ComEA is a bacterial protein that binds DNA and helps cells take it up from their surroundings. The version targeted here comes from an Oceanospirillaceae bacterium, and the sequence may be only one domain of it.

Target, ComEA: MKFIPFISALCLSLMLSWSPLSFGAGESINLNTANAQEIAEALSGVGPVKALAIIALRDELGGFTDINQLLKVKGIGVSTIQRIGEQIVLE

The binder is a nanobody, a single antibody domain that reaches its target mainly through three loops, CDR1, CDR2 and CDR3.

Starting nanobody: QVQLQESGGGLVQAGGSLRLSCAASGSIGRVNIMGWYRQAPGKEREFVAGIYGGTNTVYADSVKGRFTISRDNAKNTVYLQMNSLKPEDTAVYYCAVELLIITFETGTITIDKQYWGQGTQVTVSS

Predicted structure:
């Protein structure tokens, strides 16, 4: 008579431990349309000055076509690209 | 060389407003970022607001919605309109200009040089 609550609690615990996407996840951001405030708020490790520098680079390139173009901004390295890359859309 | 001259600081009651100005003289280049930082006693200097071009702006969370950065490109002058001031806004406010160099062969953008003003005191009394 007491098994159902225990089984439900165990399954619930497993479901919660399988929620890997809630940590550190942000909304996708289109770097070709986003403003500087959106970039600074969405992309971890991209501070306000780097966000403005990204906009300046976007202007000089006429838009981004490859996420690795962000390596052109001093202070954005491979570790930053690996951290933020799944958030980025280039349209 | 670039020289920055801030003005507009002073003493104001909480809830009041101030407008800071910073005029840049000399060559600031075609591509630059102008901005404001502040330093309260015993704290590190922190970013307040920045502007690239005429319309690309970024604000620190602590001032968003209360402060507005704007720029007059003809005068090379940046402004900070500070509304709904709080005692926590008390600090020395510094103007900064960051010159950007874009190297076409490498496609690299770097902050070539950063220039600072002397600072202007803002004191917000309760």
């Amino acid at each position: 008579m007491k098994f159902i609550p225990f089984i439900s609690a165990l399954c619930l615990s497993l479901m919660l431990s399988w929620s890997p996407l809630s940590f550190g996840a942000g909304e996708s951001i289109n770097l070709n349309t986003a403003n500087a405030q959106e970039i600074a708020e969405a992309l971890s490790g991209v501070g306000p000055v780097k966000a403005l520098a990204i906009i300046a680079l976007r202007d000089e390139l006429g838009g981004f076509t490859d996420i690795n173009q962000l390596l052109k901004v001093k202070g954005i390295g491979v570790s930053t690209i690996q951290r933020i890359g799944e958030q980025i859309v280039l349209e | 060389q670039v020289q920055l001259q801030e003005s507009g600081g002073g003493l104001v009651q909480a809830g009041g407003s101030l407008r800071l100005s910073c005029a840049a003289s000399g060559s600031i280049g075609r591509v630059n970022i102008m901005g404001w930082y502040r330093q309260a006693p015993g704290k590190e200097r922190e970013f307040v607001a920045g502007i690239y071009g005429g319309t690309n702006t970024v604000y620190a969370d602590s001032v968003k919605g209360r402060f507005t950065i704007s720029r007059d490109n003809a005068k090379n002058t940046v402004y900070l309109q500070m509304n709904s001031l709080k005692p926590e806004d008390t600090a020395v406010y510094y103007c900064a200009v960051e010159l950007l160099i874009i190297t076409f062969e490498t496609g690299t953008i770097t902050i070539d040089k950063q220039y600072w003003g002397q600072g202007t005191q803002v004191t917000v009394s309760s």

Residues are counted straight along each chain as shown, not by an antibody numbering scheme.

The site on ComEA is mostly helical. Its middle is greasy, with V49, L52, A53, I55, A56 and L57, and P48 and A36 lie to one side. Charge surrounds this patch: E41, D59 and E60 are negative, while K72 and K74 are positive.

In the starting model, the binder's R30 in CDR1 formed a salt bridge with the target's E60, and I33 sat against L52. In CDR2, Y52 covered L52, I55 and A56 and hydrogen-bonded to D59, while V58 nestled among A36, Q37, P48 and L52. In CDR3, I109 lay against A56, L57 and V73, and its backbone paired with K72 and K74.

The structures are computed models, and whether a change helped, hurt or made no difference to binding was also judged by computation, not in the lab. Whether any of these designs really binds is unknown.

The first design made four changes: G to K at position 54 in CDR2, and E to I at 98, G to L at 107 and T to E at 110, all in CDR3. Together they are thought to leave this binder better able to bind the target, so all four were carried forward. I98 rested on V49 as E98 had, but a greasy side chain probably suits that greasy neighbor better. L107 reached L61, where glycine had only grazed L57 and K72. E110 stayed against K74, and K54 touched nothing lasting. No single change can be given the credit.

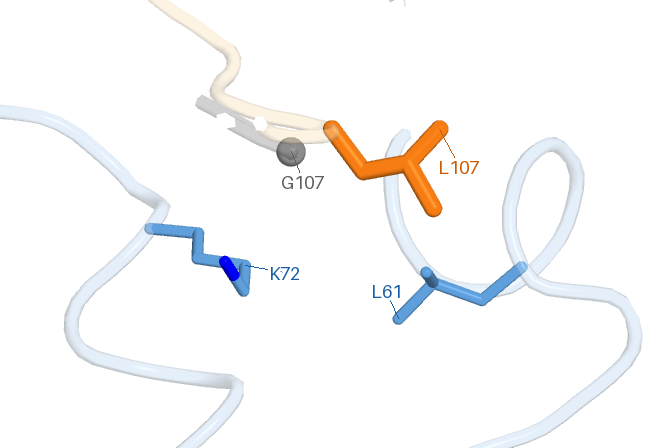
G to L at position 107, near the target's L61 and K72, with the old side chain in gray, the new one in orange and the target's residues in blue. Throughout, dashed lines are the polar contacts of just the one model drawn; some don't hold up in repeat predictions, and the text doesn't count them.

The second design changed V to I at position 31 in CDR1, and L to F at 107 and I to A at 111 in CDR3. Its predicted affinity for the target was maintained, at about the level of the best design so far, which stayed as it was. F107 kept hold of L61 and added K72, and I31 settled against E60, which V31 had only brushed. A111 lost a faint touch on V49. Leucine and phenylalanine are both large and greasy, which may be why position 107 accepted either.

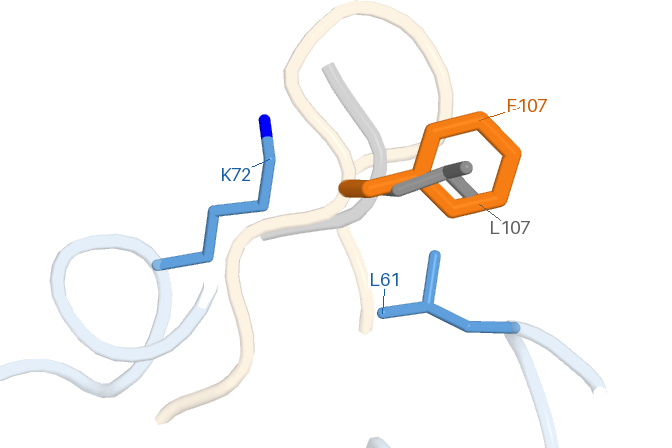
L to F at position 107, beside the target's L61 and K72.

The next design combined V to G at position 31, Y to L at 52, Y to F at 59 and I to T at 109. Versus the best design so far, it was probably the weaker binder, and none of its changes was kept. T109 kept its backbone bonds to K72 and K74, but its side chain no longer covered A56, L57 and V73. Threonine is smaller and more polar than isoleucine, a likely cost on a greasy surface. L52 also gave up the hydrogen bond to D59, and G31 lost its light contacts, so the blame is shared. F59 kept its backbone bond to Q37.

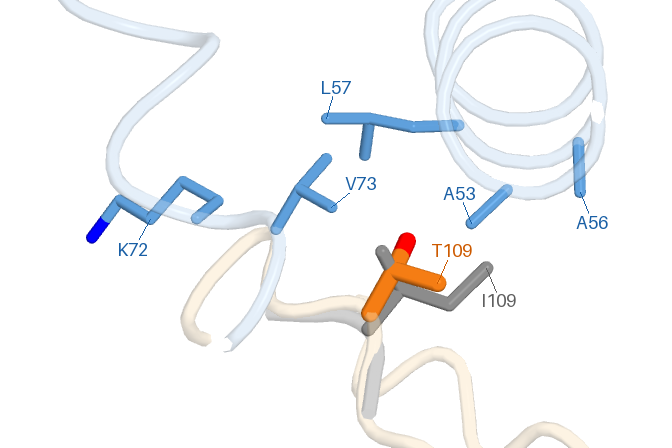
I to T at position 109, with the target's A53, A56, L57, K72 and V73.

Another design changed I to H at position 51 in CDR2, L to M at 107 and I to Y at 109. Once these were introduced, the binder was predicted to become a weaker one, and the best design so far was left alone. The contacts don't explain this well. Y109 kept its backbone bonds, still covered A56 and L57, and gained E60 along with a side-chain hydrogen bond to the backbone of A56. It did lose V73, and M107 moved from L61 to K72. H51 only grazed L52, as I51 had.

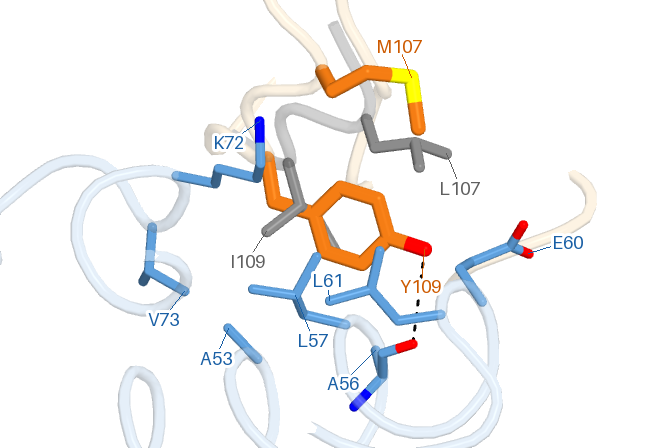
I to Y at position 109 and L to M at position 107, among the target's A53, A56, L57, E60, L61, K72 and V73.

Then came I to M at position 33, Y to P at 52, T to I at 106 and E to Q at 110. This variant is thought to leave the binder far less able to bind the target, and it was dropped. P52 held on to L52 and gained A36, but lost I55, A56 and the hydrogen bond to D59. Proline is much smaller than tyrosine and has no side-chain group for such a bond, which may be part of the loss. M33 swapped L52 for P48. I106 kept its backbone bond to K72, and Q110 stayed against K74 without a charge.

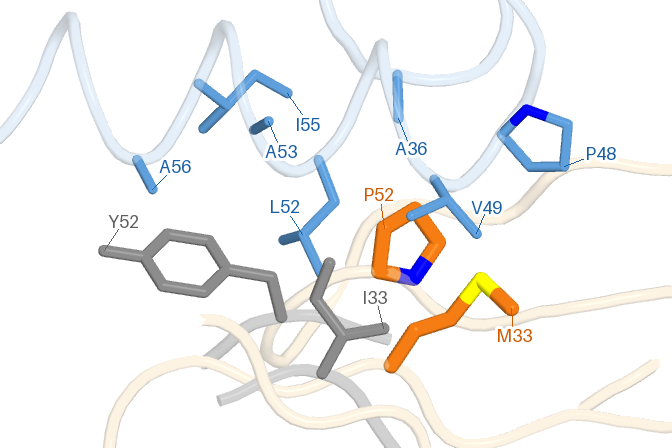
Y to P at position 52 and I to M at position 33, near the target's A36, P48, V49, L52, A53, I55 and A56.

The following design changed N to V at position 56 in CDR2, and T to E at 108, I to V at 109 and I to N at 111 in CDR3. Its affinity for the target was predicted to be maintained, and the best design so far was unchanged. V109 held only L57 and one backbone bond, to K72, while E108 just brushed K72. V56 stayed on I55, as N56 had. Valine is smaller than isoleucine but just as greasy, which may be why position 109 tolerated it.

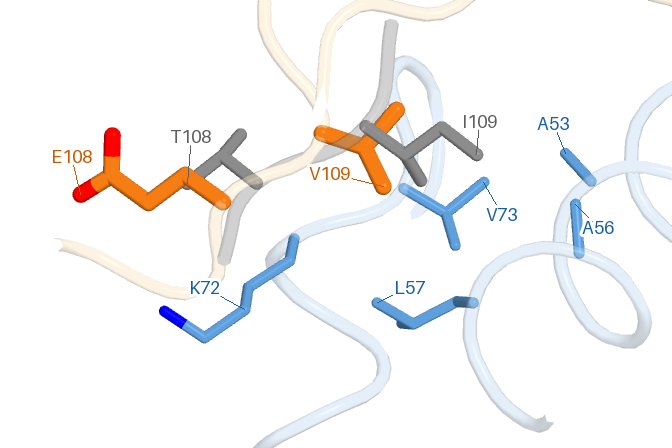
I to V at position 109 and T to E at position 108, with the target's A53, A56, L57, K72 and V73.

Next were Y to S at position 52, I to M at 98, I to L at 102 and T to D at 108. Versus the best design so far, this variant was probably much the weaker binder, and it was set aside. S52 kept only L52 out of everything Y52 had reached, as might be expected of so small a side chain. M98 still rested on V49 and L102 on E60, while D108 merely grazed K72. The large drop can't be assigned to one change.

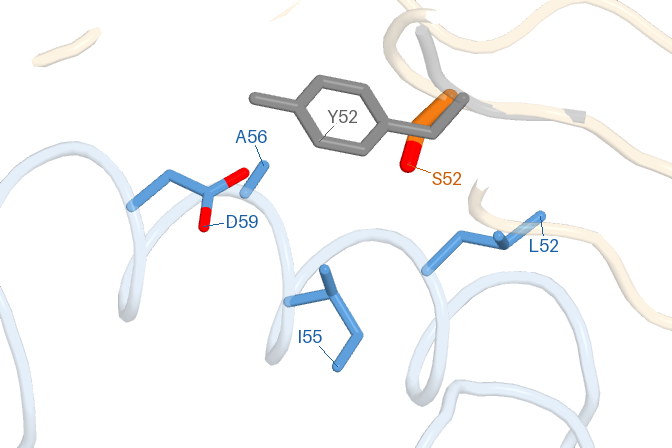
Y to S at position 52, beside the target's L52, I55, A56 and D59.

Another design brought R to I at position 30, V to W at 31, Y to T at 52 and F to W at 104. Once these were introduced, the binder was predicted to become a far weaker one, and nothing was carried forward. W31 gained firm contact with A56, D59 and E60, and W104 settled on E60, yet neither made up the loss. I30 has no charge, so the salt bridge to E60 was gone, a plausible part of the cost. T52 touched only L52.

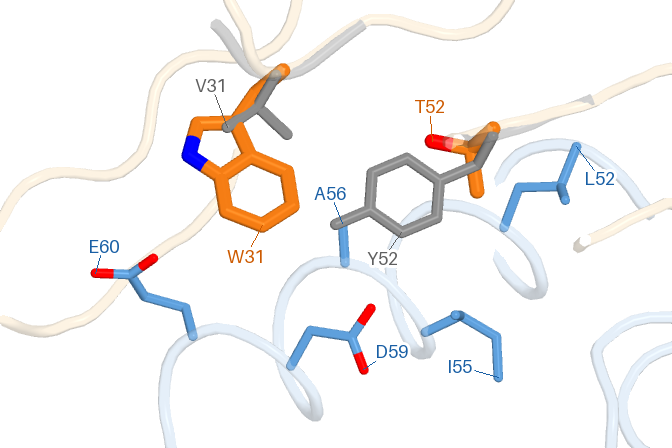
Y to T at position 52 and V to W at position 31, near the target's L52, I55, A56, D59 and E60.

Three CDR3 changes followed: L to F at position 100, F to Q at 104 and I to L at 111. This variant is thought to leave the binder just as able to bind the target, so the best design so far stayed in place. F100 sat firmly on A53, where L100 had only skimmed A53 and A56. Q104 and L111 gave up the slight contacts their predecessors had made with E60 and V49. Such faint contacts were probably worth little.

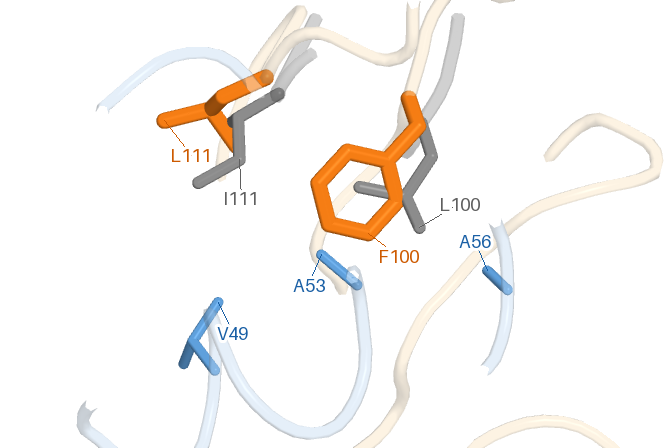
L to F at position 100 and I to L at position 111, with the target's V49, A53 and A56.

The next design changed N to P at position 56, I to V at 98, T to G at 106 and T to Y at 108. Its affinity for the target was predicted to be maintained, and the best design so far was kept. P56 stayed on I55 and Y108 on K72, while V98 touched V49 more lightly. G106 lost the backbone hydrogen bond to K72, and E110 came away from K74. Those losses would suggest a weaker binder, so the contacts don't account for the result.

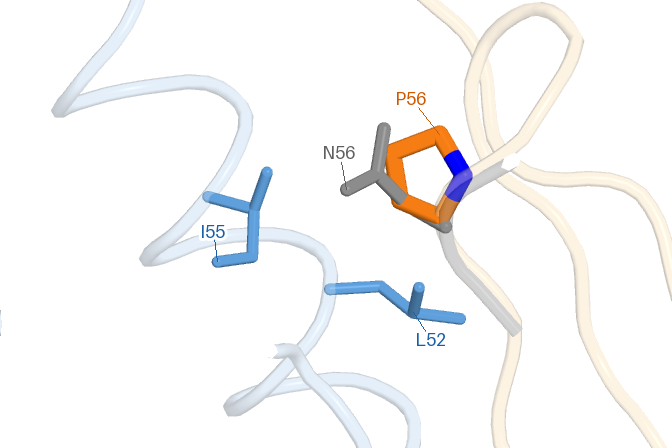
N to P at position 56, beside the target's L52 and I55.

Then R became H at position 30, N became M at 56 and E became W at 110. Versus the best design so far, this variant was probably much the weaker binder, and it was not kept. H30 lost the salt bridge to E60, and histidine is a weaker carrier of positive charge than arginine, which may have mattered. M56 stayed on I55. W110 still lay against K74, but without the negative charge that glutamate had offered that lysine.

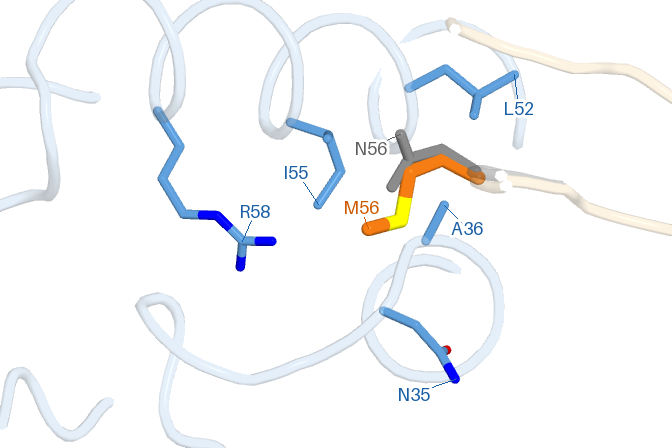
N to M at position 56, near the target's N35, A36, L52, I55 and R58.

Another design held R to N at position 30, N to S at 56, Y to W at 59 and L to A at 100. Once these were introduced, the binder was predicted to become a far weaker one, and the best design so far remained. N30 is uncharged and left E60 unpaired, a likely contributor. S56 only skimmed L52 and I55, and A100 lost its light touch on A53 and A56. W59 kept its backbone bond to Q37 and even lay against that residue.

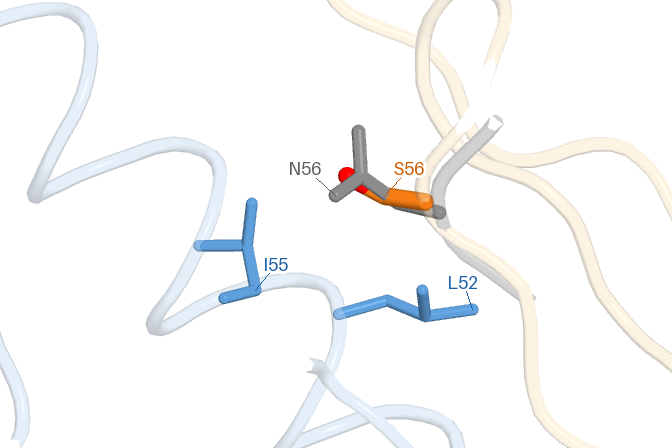
N to S at position 56, beside the target's L52 and I55.

The next four changes were I to S at position 33, I to L at 51, Y to T at 59 and I to L at 102. They are thought to leave this binder far less able to bind the target, and none was kept. S33 barely met L52, where I33 had sat firmly, and a small polar side chain probably suits that greasy leucine poorly. L51, T59 and L102 kept the contacts of the residues they replaced, though that doesn't prove them harmless.

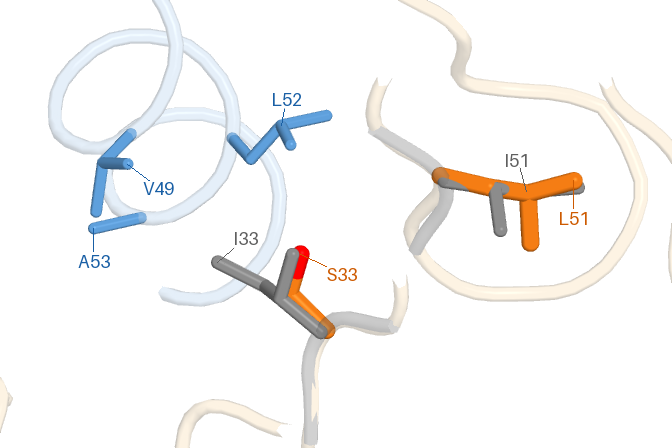
I to S at position 33 and I to L at position 51, with the target's V49, L52 and A53.

Y to D at position 52, T to R at 55 and T to I at 108 came next. The variant's predicted affinity for the target increased, and all three changes joined the best design so far. D52 touched only L52, giving up I55, A56 and the hydrogen bond to D59. But K54, idle until now, formed a salt bridge with D59, and this pairing of opposite charges may have helped. I33 also reached V49. R55 had no lasting contact, and I108 only grazed K72. Which change mattered most can't be told.

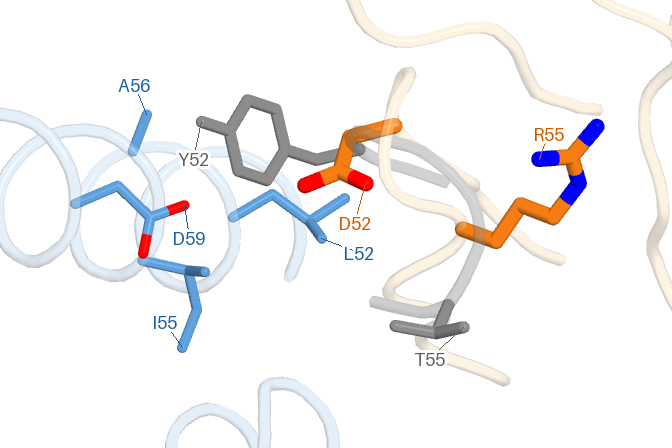
Y to D at position 52 and T to R at position 55, near the target's L52, I55, A56 and D59.

Working from that design, the next one changed I to F at position 33, V to P at 58 and Y to D at 59. Versus the best design so far, it was probably much the weaker binder, and it was dropped. The whole binder shifted on the target. P58 lost A36, Q37, P48 and L52 and just brushed N35, while the backbone bond at position 59 moved from Q37 to N35. R30 lost E60. D52 ended up close to D59, where two negative charges would be expected to repel.

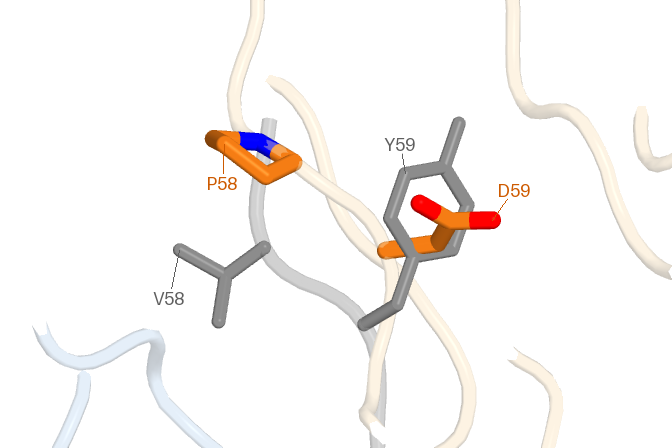
V to P at position 58 and Y to D at position 59, with the old binder laid onto the new pose and no target residue close enough to be drawn.

Another design made four changes: D to P at position 52, N to T at 56, I to L at 102 and D to E at 112. Once these were introduced, the binder was predicted to become a far weaker one, and the best design so far held. The model could not settle on a reliable placement for this variant, so there are no new contacts to compare. Before the changes, D52 had rested on L52 and I102 on E60, N56 had made only light contacts, and D112 had made none.

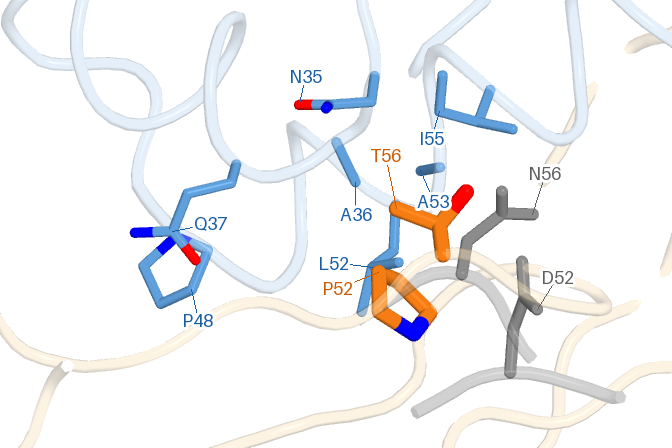
D to P at position 52 and N to T at position 56, laid onto the earlier design's pose near the target's N35, A36, Q37, P48, L52, A53 and I55.

The next design combined V to I at position 31, L to N at 99, T to D at 103 and L to M at 107. It is thought to leave this binder better able to bind the target, and all four changes were carried forward. M107 settled against E60 and L61, where L107 had made only glancing contacts, and its long, flexible side chain may suit that spot. I108 firmed up on K72, and I109 regained V73 but lost A56. I31 touched A56 and E60 lightly, while N99 and D103 met nothing on the target.

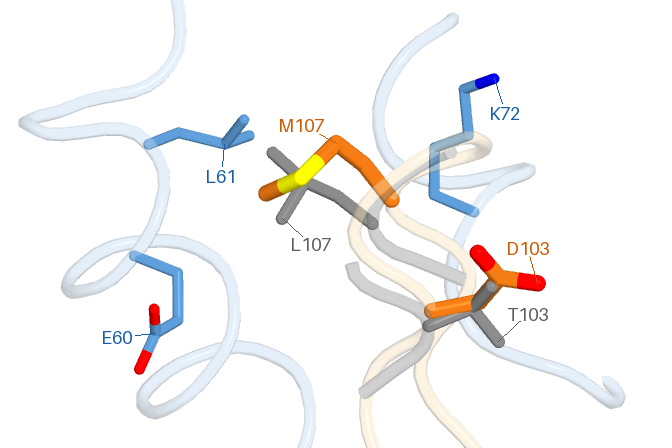
L to M at position 107 and T to D at position 103, beside the target's E60, L61 and K72.

After that came I to L at position 102, F to P at 104, M to L at 107 and D to E at 112. The variant's affinity for the target was predicted to be maintained, so the best design so far kept its own residues. L102 stayed on E60. L107 slipped back to light contacts with L57, L61 and K72, and P104 lost a faint touch on E60. Leucine and methionine are both greasy and similar in size, which may be why the switch cost little.

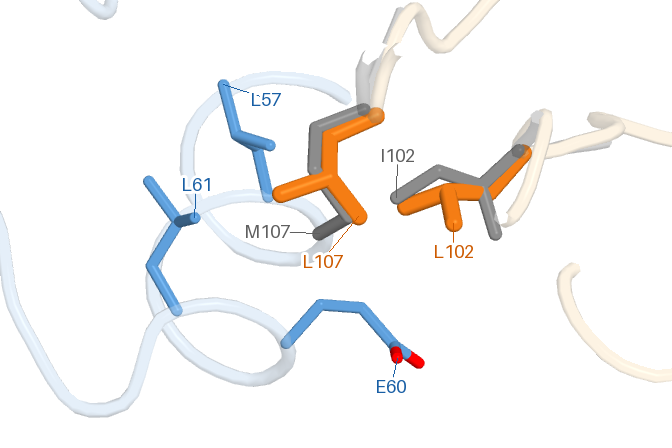
M to L at position 107 and I to L at position 102, with the target's L57, E60 and L61.

The overall best was therefore the design that brought in I31, N99, D103 and M107 on top of the earlier gains. It was predicted to bind far better than the starting nanobody.

Best design: QVQLQESGGGLVQAGGSLRLSCAASGSIGRINIMGWYRQAPGKEREFVAGIDGKRNTVYADSVKGRFTISRDNAKNTVYLQMNSLKPEDTAVYYCAVINLIIDFETMIIEIDKQYWGQGTQVTVSS

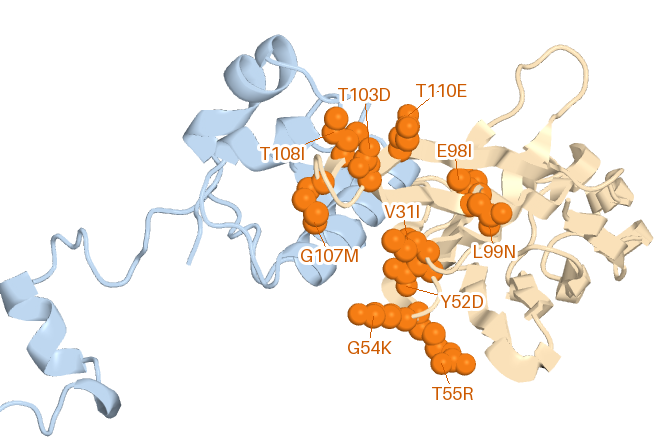
The whole complex of the best design, with the target in pale blue, the binder in pale orange and the side chains that differ from the start as orange spheres.

What this target seems to want is a greasy core with well-placed charges around it. For the core, the predictions favor I33 on V49 and L52, V58 among A36, Q37, P48 and L52, and I109 on L57 and V73. Every replacement tried at 33 or 58 came in a design predicted to be far weaker, though always with other changes. At 109, valine was tolerated, while threonine and tyrosine appeared in weaker designs. Position 98 favors a greasy side chain on V49, and 107 accepted leucine, phenylalanine or methionine, at least in some combinations.

For charge, the predictions favor keeping R30 opposite E60, since isoleucine, histidine and asparagine there all came with large predicted losses. K54 can pair with D59 and E110 with K74, and K64 held a salt bridge to E41 but was never varied.

Position 52 needs the most care. Tyrosine and aspartate both served in good designs, while leucine, proline, serine and threonine appeared only in weaker ones. Aspartate came with K54 nearby and with two other changes, so it isn't a safe swap by itself. Y59 is also best left alone, since all four replacements came in weaker designs, even where its backbone bond survived.

Positions 56, 104, 108 and 111 look more forgiving, as each accepted at least two different replacements without a predicted loss. The main things to avoid are proline at 52 or 58, small polar side chains over the greasy core, and the loss of positive charge at 30. Because the changes were always tested in groups, these are leanings, not proven rules.